# Reading a nanobody interface on a triphosphate tunnel metalloenzyme

The surface this nanobody covers on its target, a triphosphate tunnel metalloenzyme, is a stretch of strands bordered by loops and a helix. Nonpolar side chains lie there among charged ones. Every structure and binding outcome below is computed, and none is measured.

Target sequence: MGKEIERRFKLDGIPEGVDTVRFKLINQQFIVTGFEEVRVRKTVSGAIIKYNLTIKRGKGLERKETEVPITEQTYNRLVELSQHEPLEKVRYEVELENGKIAEIDRFFHDTSLVVVEVEFKTVEEAEQFKPPIWFGEEITRKSQYNSVDLWKSINGQGDQNNDIN

Starting nanobody: QVQLQESGGGLEQPGGSLRLSCATSGVDVSKVIIGWYRQAPGKQRELVATFLPGGIIHYADFVEGRFTISRDNAKNTVYLQMNGLRPEDTAVYYCHALTGFSTSSTAKNYWGQGTQVTVSS

Numbering is sequential along each chain, with no antibody scheme applied. Changes are always to the binder, in its three binding loops, CDR1 to CDR3. Each variant is built on the current lead, initially the starting nanobody, and compared with it.

## The patches around the target's Leu25 and Val44

What happens with phenylalanine in place of Leu52 in CDR2 and leucine in place of Phe101 in CDR3?

Prediction: The modelled interaction gets much weaker, and no reliable bound structure emerges. In the lead, Leu52 rests on the target's Phe23, Leu25 and Val90. Phe101 spans the target's Leu25, Ile26, Asn27, Glu88 and Phe108. Added bulk at one site or lost aromatic surface at the other could spoil the fit.

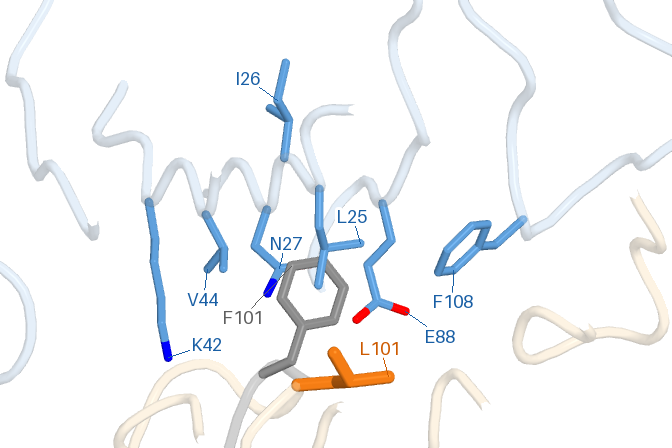
Leucine in place of Phe101 near the target's Leu25, Asn27 and Phe108, with the old side chain gray, the new one orange and target residues blue. Each close-up shows one of several predicted models, with close polar atoms joined by dashes; the description keeps to bonds found in a majority of the models.

How does the binder fare with arginine in place of Pro53 in CDR2 and lysine in place of Ala107 in CDR3?

Prediction: It ranks far worse, without a dependable placement. Pro53 originally meets the target's Phe108, and Ala107 its Lys42 and Ile49. A long, positive side chain beside Lys42 might bring crowding and repulsion.

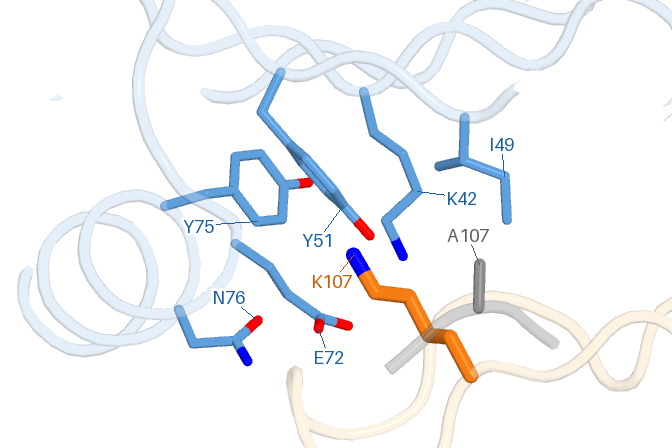
Lysine in place of Ala107, laid onto the earlier pose near the target's Lys42 and Ile49.

What about histidine in place of Ile33 in CDR1 and alanine in place of Leu98 in CDR3?

Prediction: Computed binding goes down sharply, and the complex becomes uncertain. Ile33 and Leu98 cover the target's Leu25 and Val44, respectively. A polar ring and a much shorter side chain probably serve these greasy partners less well.

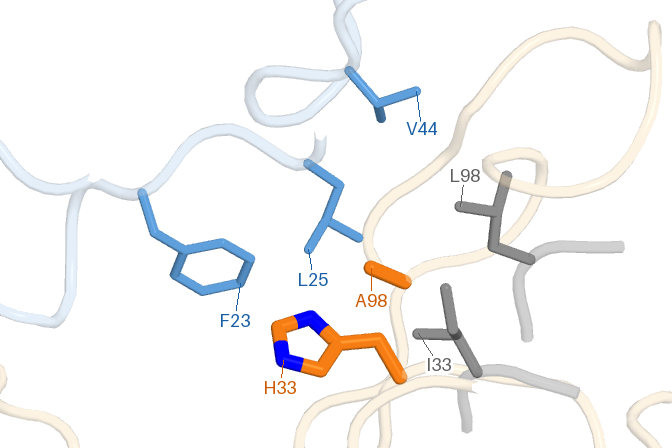
Histidine in place of Ile33 and alanine in place of Leu98, with the target's Leu25 and Val44.

What follows from valine in place of Ile56 in CDR2 and proline in place of Ala107?

Prediction: Predicted affinity increases, and this variant becomes the current lead. Valine keeps isoleucine's contacts with the target's Arg106, Phe108 and Thr111. Proline adds the target's Val44 to Lys42 and Ile49. The backbones of the binder's Phe101 and Ser104 gain hydrogen bonds to Lys42 and Asn76, respectively, though contacts with Leu25 and Val79 recede. Proline may steady the loop, but the changes share the credit.

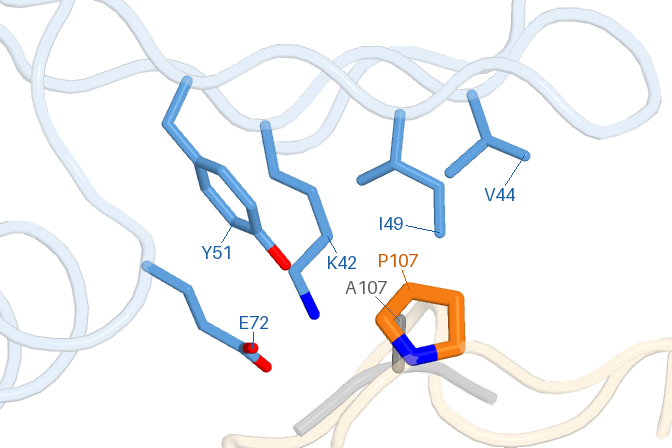
Proline in place of Ala107 beside the target's Lys42, Val44 and Ile49.

## Around the target's Glu88 and Phe108

What is the effect of valine in place of Ile33 and arginine in place of Pro53?

Prediction: The ranking is essentially unchanged, so the lead stays. Val33 settles against the target's Leu25, which Ile33 only grazes in the lead. Arg53 keeps the Phe108 contact and adds a salt bridge to the target's Glu88. New contacts evidently need not improve a design. Arginine's tolerance here also suggests that Lys107 explains the earlier loss.

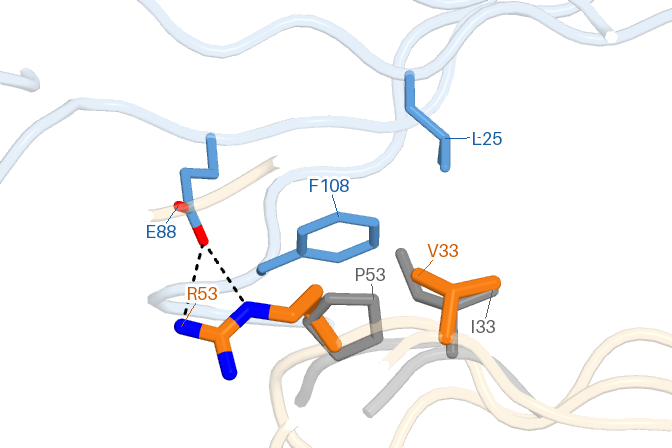
Arginine in place of Pro53 and valine in place of Ile33, with the target's Leu25, Glu88 and Phe108.

How does phenylalanine in place of Leu52 do alongside asparagine in place of Thr106 in CDR3?

Prediction: Predicted affinity decreases steeply. The binder shifts, bringing framework residues against the target's Thr20 and Val21. Phe52 trades the target's Phe23 for Leu25, while Asn106 loses threonine's hydrogen bond to the target's Glu72. Both variants with Phe52 fare poorly, hinting that the ring is too bulky, though neither isolates it.

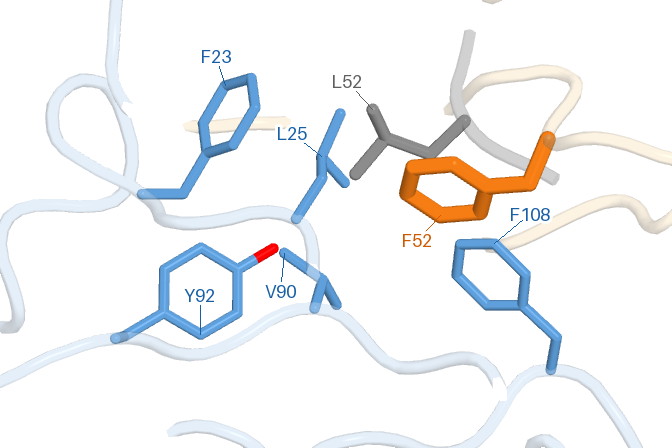
Phenylalanine in place of Leu52 among the target's Phe23, Leu25, Val90 and Phe108.

What if CDR3 carries phenylalanine in place of Ser102 and tyrosine in place of Ser105?

Prediction: This variant ranks much worse and has no trustworthy bound position. In the lead, Ser102 hydrogen-bonds to the target's Glu88, while Ser105 only brushes Lys42 and Glu72. Phenylalanine lacks the hydroxyl for that bond, and either ring might crowd the loop.

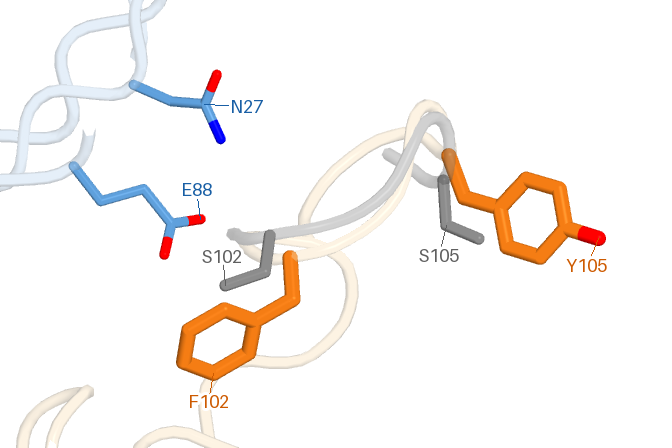
Phenylalanine in place of Ser102 and tyrosine in place of Ser105, with the target's Asn27 and Glu88.

## The target's Tyr92 edge and the CDR3 contacts

What comes of arginine in place of Pro53, glutamate in place of His58 in CDR2, and alanine in place of Ser105?

Prediction: The modelled interaction gets stronger, and all three changes enter the current lead. Arg53 again pairs with the target's Glu88. Glu58 gives up histidine's contacts with the target's Thr20 and Phe23 but gains a hydrogen bond to Tyr92. Ala105, like serine, makes little contact. The new polar pairings may help, although the contacts do not reveal which change matters.

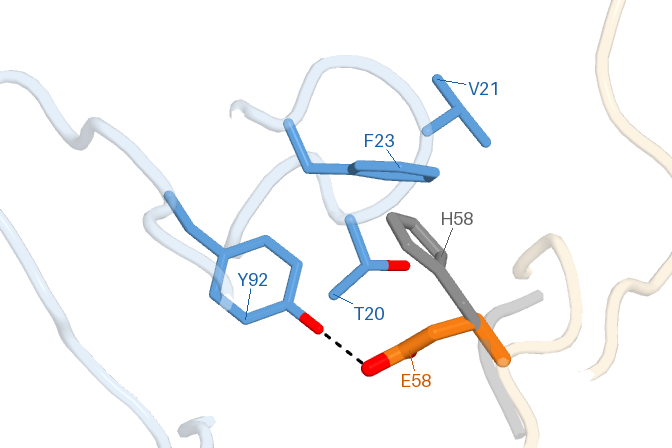
Glutamate in place of His58 near the target's Thr20, Phe23 and Tyr92.

How does CDR3 respond to arginine in place of Ser102, tyrosine in place of Ser104 and serine in place of Thr106?

Prediction: Computed binding goes down a long way. Arg102 forms salt bridges with the target's Glu85 and Glu88, and Tyr104 lies against Asn76 and Glu80. Ser106 still hydrogen-bonds to the target's Glu72, but loses threonine's backbone bond and close fit there. The binder's Phe101 also leaves Phe108. These losses may outweigh the new charge pairs.

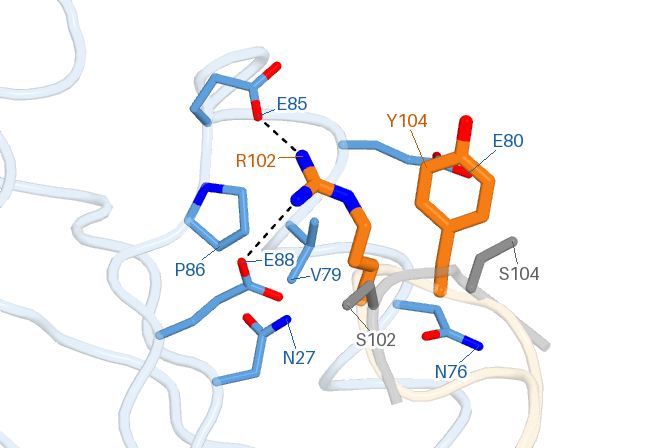
Arginine in place of Ser102 and tyrosine in place of Ser104, with the target's Asn76, Glu80, Glu85 and Glu88.

Where do isoleucine in place of Arg53 and phenylalanine in place of Pro107 leave the design?

Prediction: It ranks far worse, and its placement is unresolved. Isoleucine cannot form arginine's salt bridge to the target's Glu88. Phenylalanine may be too large for proline's niche among the target's Lys42, Val44 and Ile49, a reading that also fits the lysine variant.

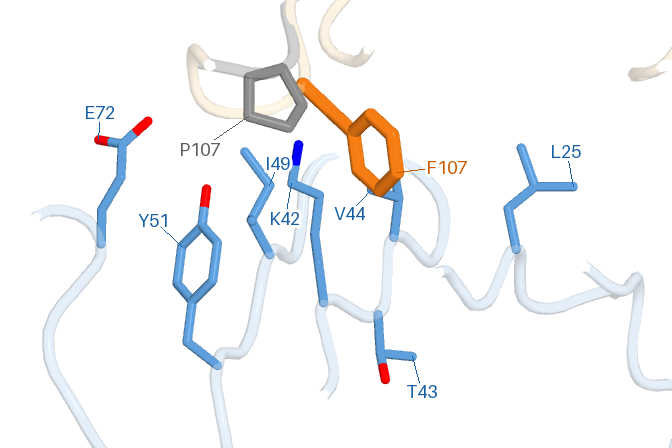
Phenylalanine in place of Pro107, laid onto the earlier pose near the target's Lys42, Val44 and Ile49.

What happens with lysine in place of Glu58 and histidine in place of Asn109 in CDR3?

Prediction: Predicted affinity decreases greatly. Lys58 touches the target's Asp19, Phe23 and Tyr92 but loses the hydrogen bond to Tyr92. His109 preserves asparagine's bond to the backbone of the target's Gly46. Elsewhere, the binder's Phe101 loses its backbone bond to Lys42. The contacts do not clearly account for so large a drop.

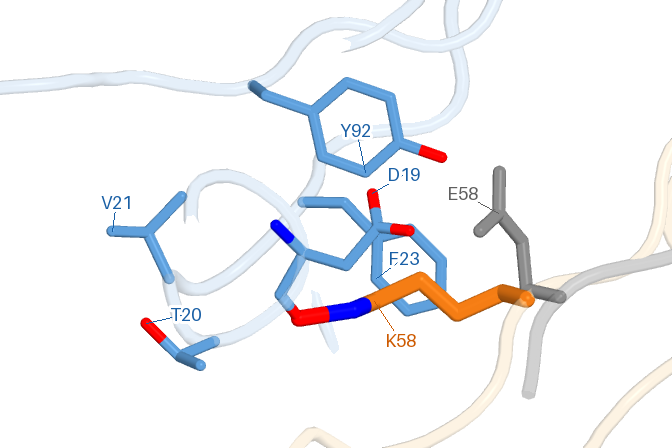
Lysine in place of Glu58 near the target's Asp19, Phe23 and Tyr92.

## Around the target's Phe23 and Asn27

What results from isoleucine in place of Val56 and tryptophan in place of Phe101?

Prediction: The modelled interaction gets far weaker. Ile56 meets the same partners as valine. Trp101 keeps its backbone bonds and reaches the target's Val44, but loses Glu88 and Phe108. The binder's Leu52, Leu98 and Ser102 also lose contacts, suggesting that the larger ring disturbs its neighbors.

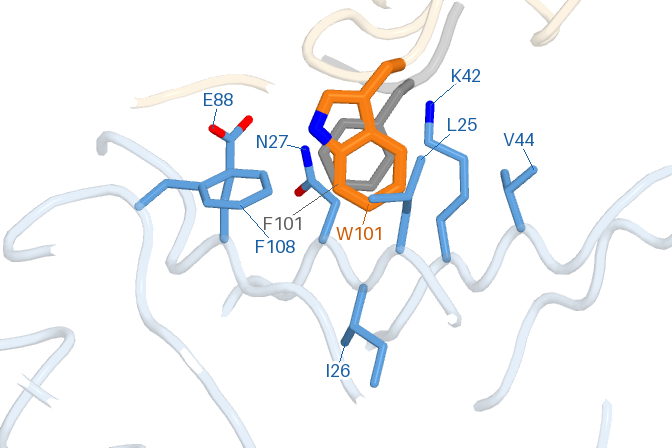
Tryptophan in place of Phe101, with the target's Leu25, Val44, Glu88 and Phe108.

And with valine in place of Ile33 and isoleucine in place of Glu58?

Prediction: Computed binding goes up, giving a new current lead with both changes. Val33 loosens contact with the target's Leu25. Ile58 gives up the hydrogen bond to Tyr92 but nestles against the target's Thr20, Phe23 and Tyr92, and the binder's Thr50 now reaches Phe23. Nonpolar cover for this aromatic patch is a plausible explanation, though Val33 may contribute.

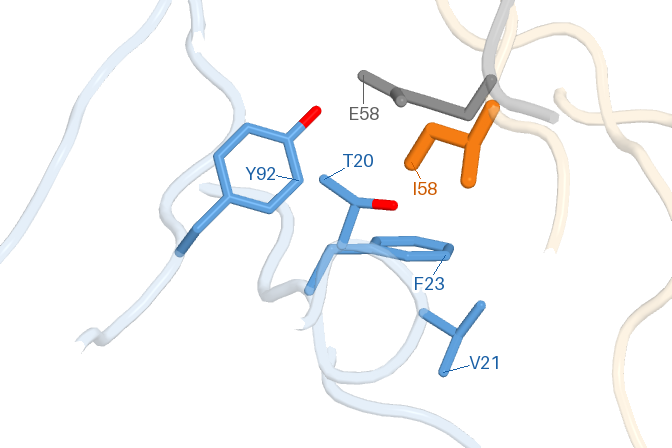
Isoleucine in place of Glu58 beside the target's Thr20, Phe23 and Tyr92.

What about histidine in place of Thr50 in CDR2 and glutamine in place of Ser102?

Prediction: The design ranks much worse, with no credible complex. Histidine may crowd the target's Phe23, where Thr50 sits. Glutamine can hydrogen-bond, but may be too long to reproduce serine's link to the target's Glu88.

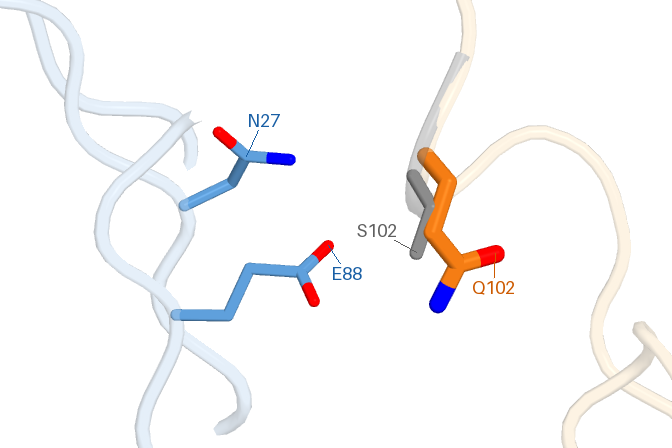
Glutamine in place of Ser102 near the target's Asn27 and Glu88.

How do tyrosine in place of Ile58, methionine in place of Ser102 and tyrosine in place of Ser104 perform together?

Prediction: Predicted affinity decreases markedly, and the binder's position is left in doubt. Tyr58 may overfill isoleucine's spot beside the target's Phe23 and Tyr92. Methionine removes the hydroxyl that bonds to Glu88. Ser104 reaches the target's Asn76 through its backbone, which tyrosine can also do, so its role is unclear.

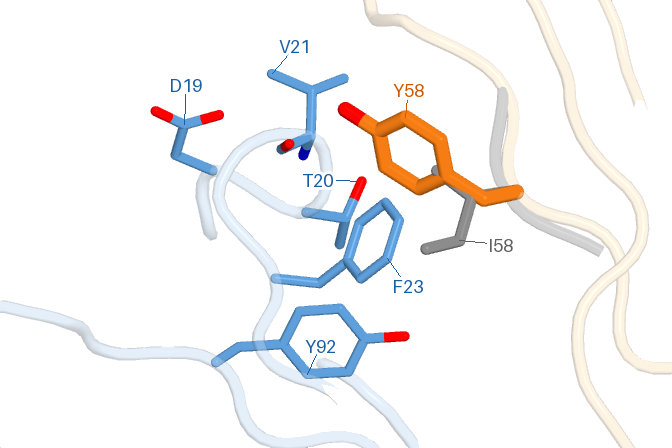
Tyrosine in place of Ile58, laid onto the earlier pose near the target's Thr20, Phe23 and Tyr92.

## What this surface asks of a binder

The best design overall carries Val33, Arg53, Val56, Ile58, Ala105 and Pro107. It ranks far better than the start, and its interface is predicted with confidence.

Final nanobody: QVQLQESGGGLEQPGGSLRLSCATSGVDVSKVVIGWYRQAPGKQRELVATFLRGGVIIYADFVEGRFTISRDNAKNTVYLQMNGLRPEDTAVYYCHALTGFSTSATPKNYWGQGTQVTVSS

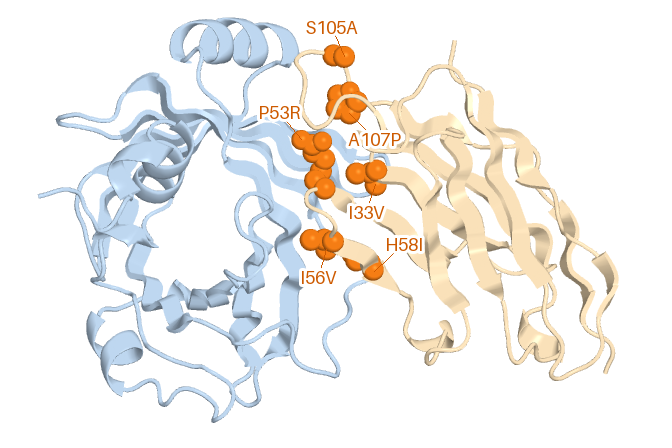
The final complex, with the target pale blue, the binder pale orange and side chains that differ from the start as orange spheres.

The predictions favor moderately sized, mostly nonpolar CDR2 side chains. Thr50, Leu52, Val56 and Ile58 together cover the target's Phe23, Val90, Tyr92 and Phe108. Arg53 suits the target's Glu88, though its salt bridge brings no demonstrated gain alone.

In CDR3, they favor phenylalanine at 101 across the target's Leu25 and Phe108, leucine at 98 on Val44, and compact proline at 107 beside Ile49. The binder's Ser102 and Thr106 offer short hydroxyl side chains to the target's Glu88 and Glu72, while the loop's backbone bonds to Asn27, Lys42 and Asn76.

Because changes always come in groups, the warnings are inferences. The predictions argue against rings at binder positions 50 and 52, lysine or tyrosine at 58, resizing Phe101, and large side chains at 102 or 107. Above all, they favor preserving the CDR3 hydrogen bonds and filling the nonpolar patches without crowding them.